Side-chain replacements in a nanobody against an inhibitor I9 domain-containing protein

The starting design is a 126-residue nanobody modelled against an inhibitor I9 domain-containing protein from Burkholderiales, possibly a single domain of it. All structures and binding outcomes here come from computation, not measurement. Residues are numbered sequentially along each chain, not by an antibody scheme.

Target: MTTLTLTFNGLPGEARRALGGLLRRYRSAYFVERSSNEFAVTADEATAAELARQPHWSTRPAPAPAR

Starting design: QVQLVESGGGLVQPGGSLRLSCAASGSLDSDRGMGWYRQAPGKQRELVAHIASHGSTYYADSVKGRFTISRDNAKNTVYLQMNSLKPEDTAVYYCNEGWNSVLLSGPLPDDDTGSWGQGTQVTVSS

Backbone model:
């Protein structure tokens, strides 16, 4: 498992629909909302690679947990 | 559908402890998250603690350091250990199974929320 920061790059009105699609597709990934367009996502390496290719999302390695 | 049964609520003095249990029966997918929510009279239901299917946890700021969520996948049961209880913790506590997610904007839409228990009352009063 690895943790990524996932950021929505599309229109603000589309963020919730796009998130719902990811939740249904990647059921074993754990999505924690950090802000209106940013999520901490914990997933296996195969799922993380697929998330990195999503057309309306950007990914980067998550920072170390603050707590 | 998954059926959830909460237990462990009660009346306790401030500073006391309680342990809530939520047993799931029926067909629980191995990729479901489970969590505890609470609702006090006149307030909206709020997330208290959440645990992913693979064990990662999340806590509301108001309970960090005092509450611990855990799960026993062999028993399909999730627990909430509540320490250092305050009168502000008084609420009906609900167990939920659903998506592996925590959303700050509130609960998932009704058609995506999964299953909820009937709730167990926790009362913290001197």
């Amino acid at each position: 498992m690895t943790t990524l920061t996932l950021t929505f790059n599309g229109l603000p009105g589309e963020a919730r629909r796009a998130l719902g699609g990811l939740l249904r597709r990647y059921r074993s990934a754990y999505f924690v909302e950090r802000s209106s367009n940013e999520f901490a996502v914990t997933a296996d390496e195969a799922t993380a690679a697929e998330l990195a290719r999503q057309p309306h999302w950007s990914t980067r390695p998550a920072p170390a947990p603050a707590r | 559908q998954v059926q959830l049964v909460e237990s462990g609520g009660g009346l306790v003095q401030p500073g006391g402890s309680l342990r809530l249990s939520c047993a799931a029966s029926g067909s629980l997918d191995s990729d479901r998250g489970m969590g505890w929510y609470r609702q006090a009279p006149g307030k909206q239901r709020e997330l208290v603690a959440h645990i992913a299917s693979h064990g990662s946890t999340y806590y509301a700021d108001s309970v960090k350091g005092r509450f611990t969520i855990s799960r026993d996948n062999a028993k399909n049961t999730v627990y909430l250990q509540m320490n250092s209880l305050k009168p502000e913790d008084t609420a009906v506590y609900y167990c939920n199974e659903g998506w592996n997610s925590v959303l700050l904007s509130g609960p998932l839409p009704d058609d995506d929320t999964g299953s909820w228990g009937q709730g167990t009352q926790v009362t913290v009063s001197s």

The binder's CDR3 runs alongside a target strand, with Asn100 and Val102 making backbone hydrogen bonds to target Phe31 and Glu33. Binder Trp99 lies against target Leu23, Arg24 and Arg27. In CDR2, His50, Ala52, His54 and Ser56 gather around target Tyr30, while Asp29 and Asp31 of CDR1 form salt bridges with target Arg27. Each mutant is made from, and compared with, the best design so far, called the template.

1. A52L/N100L is predicted to bind far worse. In the template, Ala52 and Asn100 both touch target Tyr30, and Asn100 also hydrogen-bonds to the backbone of target Arg27. Leucine has no polar side-chain group to offer at 100 and may be too bulky at 52, but the mutant cannot be placed reliably, so either replacement could be responsible.

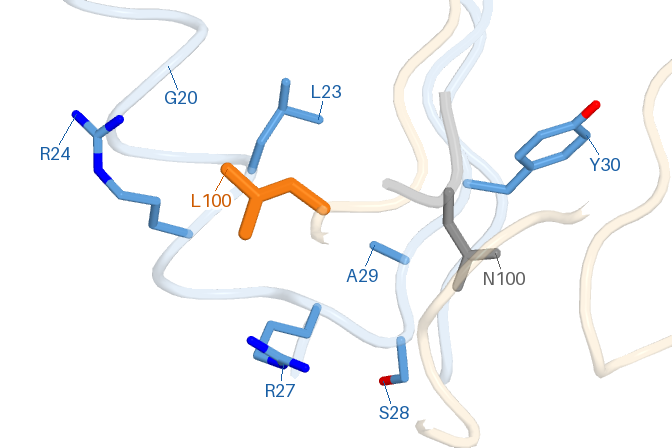
N100L overlaid on the template's pose near target Arg27 and Tyr30, with the old side chain gray, the new one orange and target residues blue. The close-ups each come from a single predicted structure, whose polar contacts are dashed; the text goes by what most predictions agree on, which may be fewer bonds.

2. S101V is predicted to bind far better and becomes the template. Like serine, valine sits against target Leu23 and Phe31, and it probably suits these nonpolar neighbours better than a hydroxyl does. Binder Leu103 also gains contact with target Arg16 and Glu33.

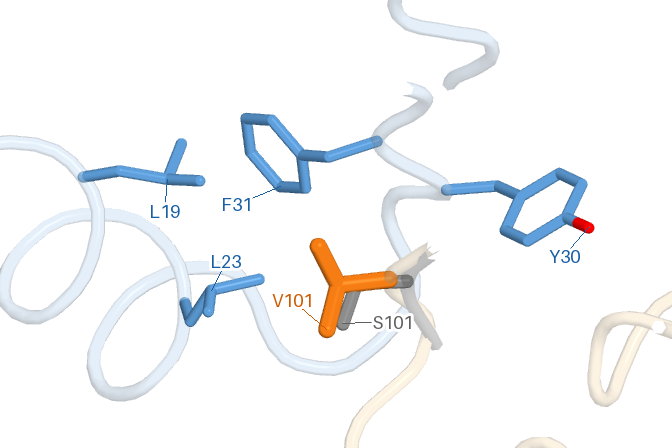
S101V beside target Leu19, Leu23 and Phe31.

3. With V102H, predicted binding is far worse. Val102 rests on target Tyr30 and Val32 while its backbone pairs with the target strand. A larger, polar ring may disrupt that fit, though there is no dependable structure of the mutant complex to check.

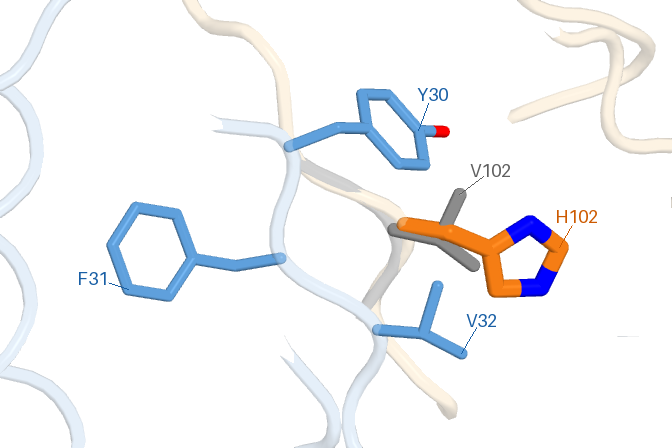
V102H near target Tyr30, Phe31 and Val32.

4. L103F/L108P is predicted to bind about equally well, and the template stays. Phe103 keeps leucine's contacts with target Arg16 and Glu33 and adds Leu19 and Phe39, while Pro108 gives up Leu108's contact with target Arg16. Gain and loss may cancel, or neither may matter much.

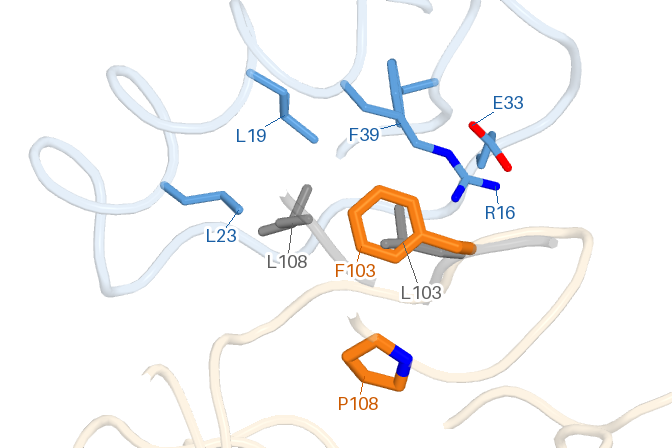
L103F/L108P with target Arg16, Leu19, Glu33 and Phe39.

5. I51M/A52V is predicted to bind far worse. Met51 loses isoleucine's glancing contact with target Tyr30. Val52 still touches that tyrosine, but binder His50 and Ser56 no longer do, and the His50 hydrogen bond disappears. The branched valine may push its neighbours away, although Met51 could also shift the loop.

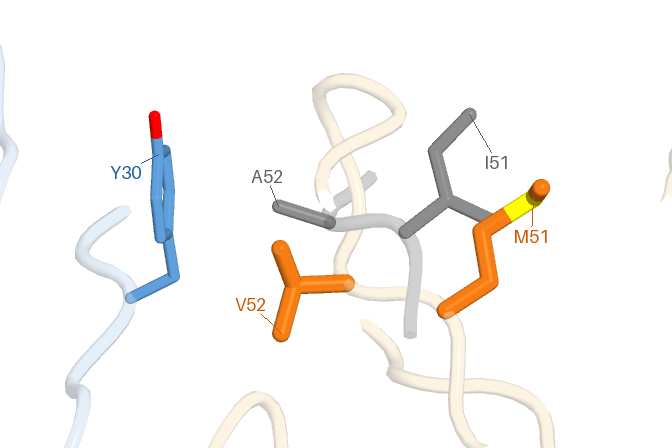
I51M/A52V beside target Tyr30.

6. For D31E/S56R, the prediction is worse binding. Glu31 stays against target Arg27 but lacks aspartate's salt bridge, perhaps because its longer chain misplaces the charge. Arg56 keeps contact with target Tyr30 and reaches Thr42. The two effects cannot be separated.

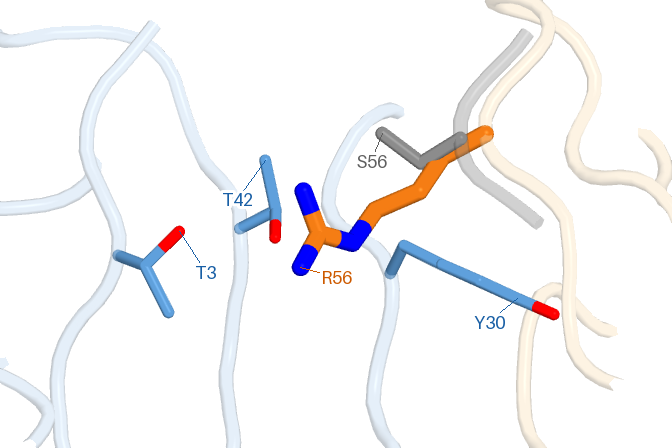
S56R with target Thr3, Tyr30 and Thr42.

7. A52F is predicted to bind worse. Phenylalanine still meets target Tyr30, but binder His50 loses its hold on that ring and His54 leaves target Met1. New hydrogen bonds, from His54 to target Tyr30 and from the binder's Pro107 backbone to target Arg16, apparently do not compensate. Bulk at 52 again seems to displace His50.

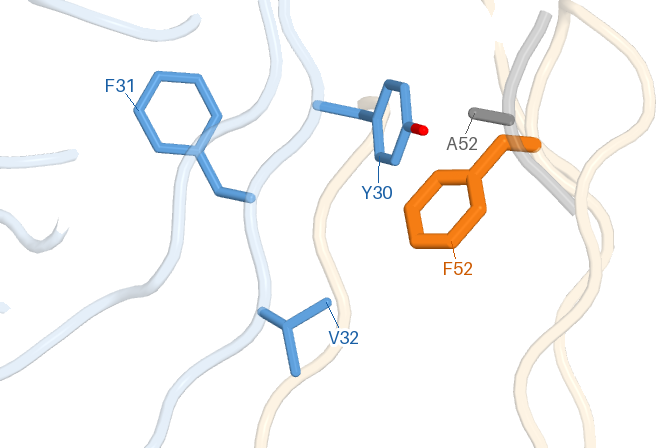
A52F near target Tyr30, Phe31 and Val32.

8. A52S/V101L is predicted to bind better, and both replacements enter the template. The partners are unchanged: target Tyr30 for Ser52, and target Leu23 and Phe31 for Leu101. The longer leucine may fill the nonpolar patch more fully while serine stays small, but this pair alone cannot assign credit.

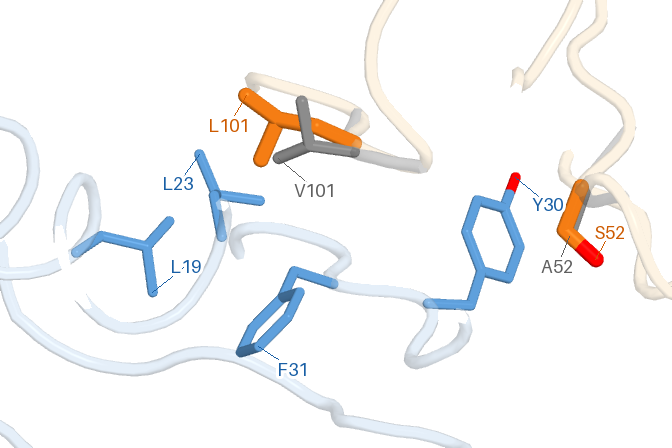
A52S/V101L with target Leu23, Tyr30 and Phe31.

9. Y58R makes predicted binding worse. Either side chain touches target Val32, but a flat aromatic ring probably covers this nonpolar residue better than a flexible, charged arginine can.

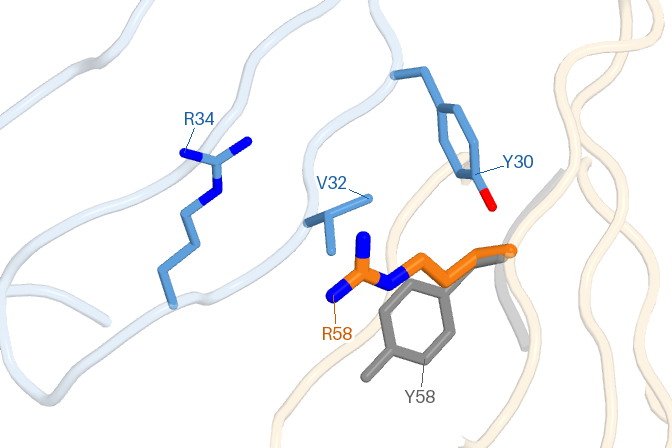
Y58R near target Tyr30, Val32 and Arg34.

10. V102T is predicted to bind far worse. Threonine keeps the backbone pairing and the contact with target Val32, but trades nonpolar contact with target Tyr30 for a hydrogen bond. Since the shape hardly changes, polarity is the likely cause: the new bond may not repay the cost of taking a hydroxyl out of water.

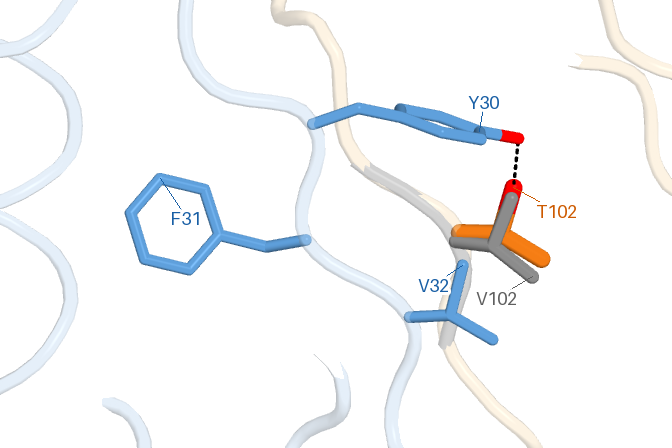
V102T beside target Tyr30, Phe31 and Val32.

11. The L101V/T113S mutant is predicted to bind worse. Binder position 113 has no lasting target contact before or after. Val101 still touches target Leu23 and Phe31, and binder Ser105 even gains a hydrogen bond to target Arg16. The shorter side chain at 101 is the likelier cause of the loss.

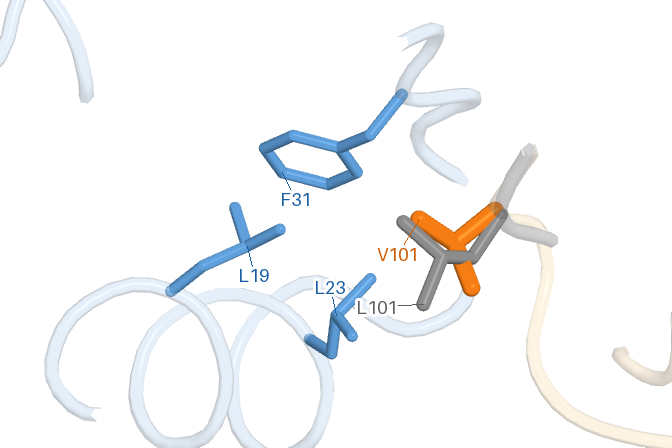
L101V with target Leu19, Leu23 and Phe31.

12. S56N leaves predicted binding about the same and is not kept. Asparagine lies against target Tyr30 as serine does, so either small polar residue seems to serve.

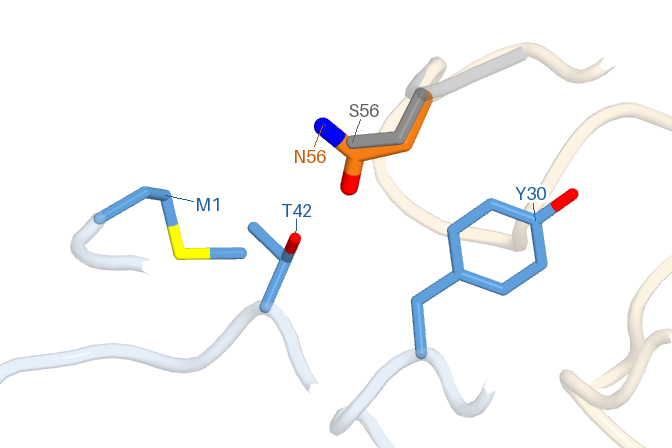
S56N near target Met1, Tyr30 and Thr42.

13. H54Y/L101V is predicted to bind worse. Binder position 54 moves its contact from target Met1 to Ser28, while Val101 retains target Leu23 and Phe31. The result again fits a preference for leucine at 101, leaving the tyrosine's own effect unknown.

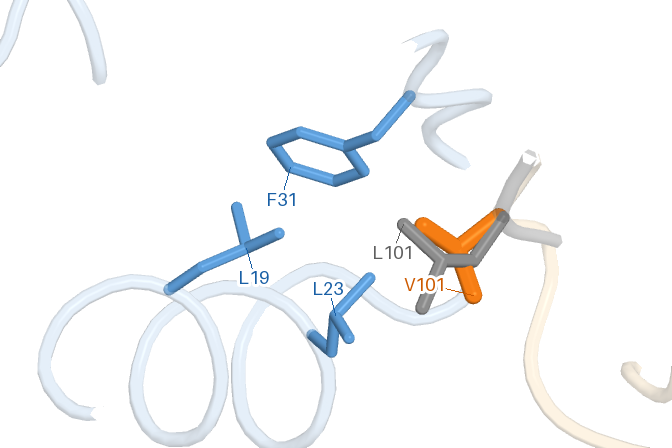
L101V facing target Leu19, Leu23 and Phe31.

14. With S52A/D112N, predicted binding is essentially unchanged, and the template stays. Alanine touches target Tyr30 just as serine does, and binder position 112 makes no persistent contact in either form. Alanine and serine look interchangeable at 52, which points to Leu101 as the source of the gain in mutant 8.

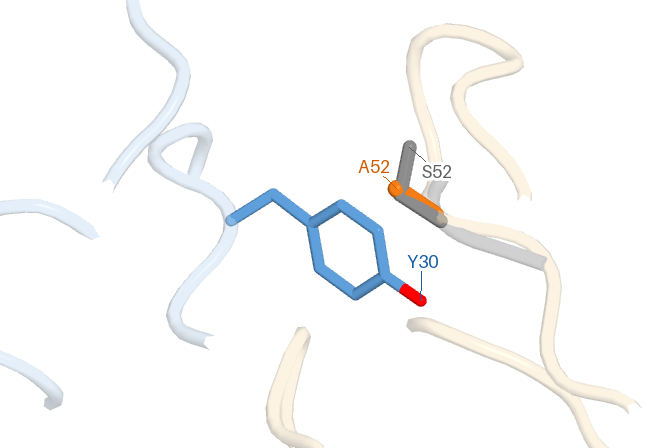
S52A beside target Tyr30.

15. H50S is predicted to bind far worse. Serine still hydrogen-bonds to target Tyr30 but lacks the close fit of histidine against it. This suggests that the surface of the histidine ring matters, and that a hydrogen bond alone cannot stand in for it.

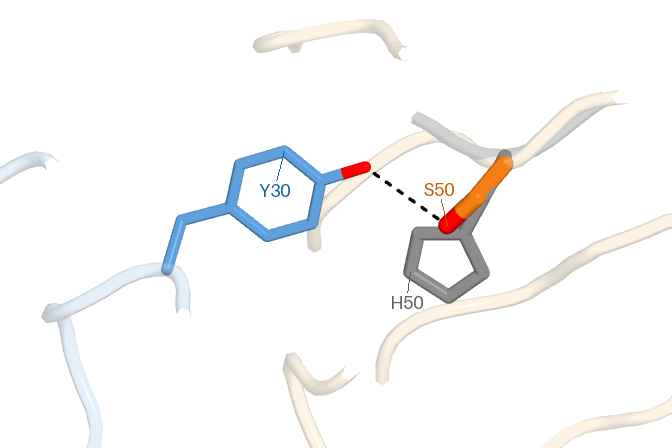
H50S next to target Tyr30.

16. T57P is predicted to bind much as the template does and is not carried forward. Thr57 only grazes target Tyr30 and proline makes no regular contact, so there is probably little to lose.

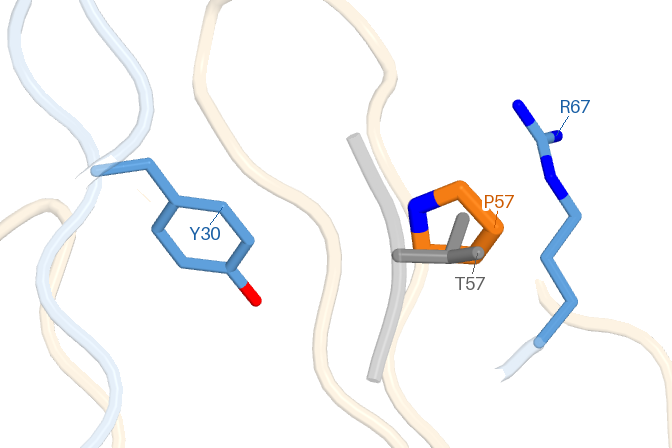
T57P with target Tyr30 and Arg67.

17. R32K/S105H gives worse predicted binding. Lys32 no longer holds a positive charge close to target Arg27, as binder Arg32 does. His105 loses the backbone hydrogen bond to target Arg16 and only brushes that residue and Glu33. The lost bond may matter, but so may the loss of Arg32.

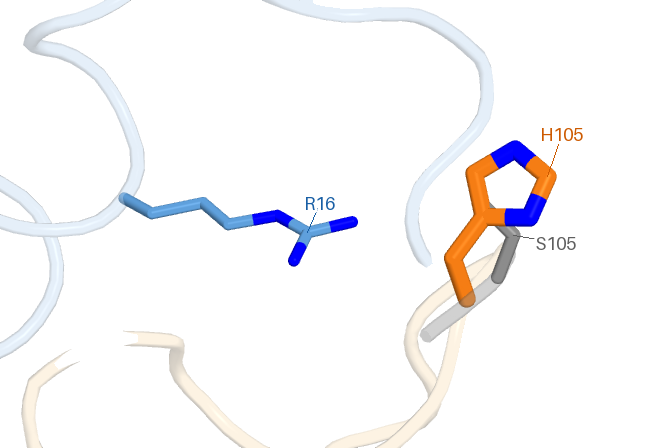
S105H near target Arg16.

18. R32D is predicted to bind far worse. It turns an apparent repulsion with target Arg27 into a salt bridge, so the contacts do not explain the result. Possibly Arg32 supports the shape of CDR1, which already carries the acidic Asp29 and Asp31.

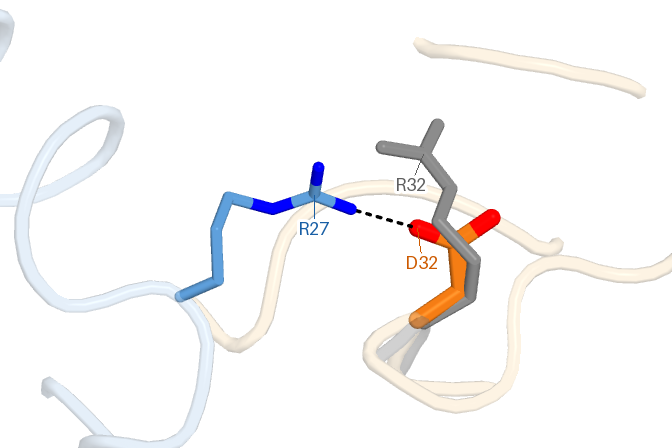
R32D beside target Arg27.

19. V102I/S105G is predicted to bind far worse. Ile102 keeps valine's backbone pairing and its contacts with target Tyr30 and Val32, whereas Gly105 loses the backbone hydrogen bond to target Arg16. Isoleucine may crowd a tight site, glycine may loosen the loop, or both.

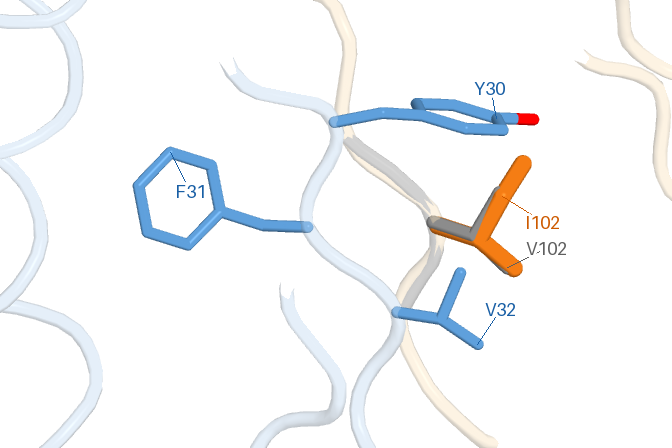
V102I with target Tyr30, Phe31 and Val32.

The best design overall is mutant 8, which differs from the start by A52S/S101L. Its interface is modelled with confidence, and it is predicted to bind far better than the starting design.

Final design: QVQLVESGGGLVQPGGSLRLSCAASGSLDSDRGMGWYRQAPGKQRELVAHISSHGSTYYADSVKGRFTISRDNAKNTVYLQMNSLKPEDTAVYYCNEGWNLVLLSGPLPDDDTGSWGQGTQVTVSS

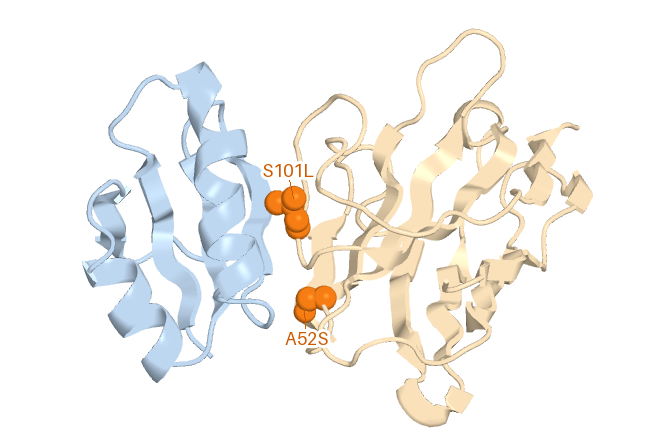
The final complex, with the target pale blue, the binder pale orange and the replaced side chains, Ser52 and Leu101, as orange spheres.

Against this target, the predictions favor a CDR3 that pairs with the strand at target Phe31 and Glu33 and lays nonpolar side chains beside it. Binder position 101, facing target Leu23 and Phe31, does far better with valine than serine, and apparently better still with leucine. Position 102 favors valine: polar replacements cost heavily, as does isoleucine when combined with Gly105. Binder Trp99 and Asn100 are central in the model, though neither is tested alone.

Around target Tyr30, the predictions favor histidine at binder position 50 with a small alanine or serine at 52, and they prefer tyrosine to arginine at 58, over target Val32. They also favor keeping binder Arg32 and, less certainly, Ser105, while 56 and 57 tolerate asparagine and proline respectively. The changes to avoid are adding bulk at 52, giving up a snug contact and relying on a hydrogen bond, and reversing the charge at 32 for the sake of a salt bridge.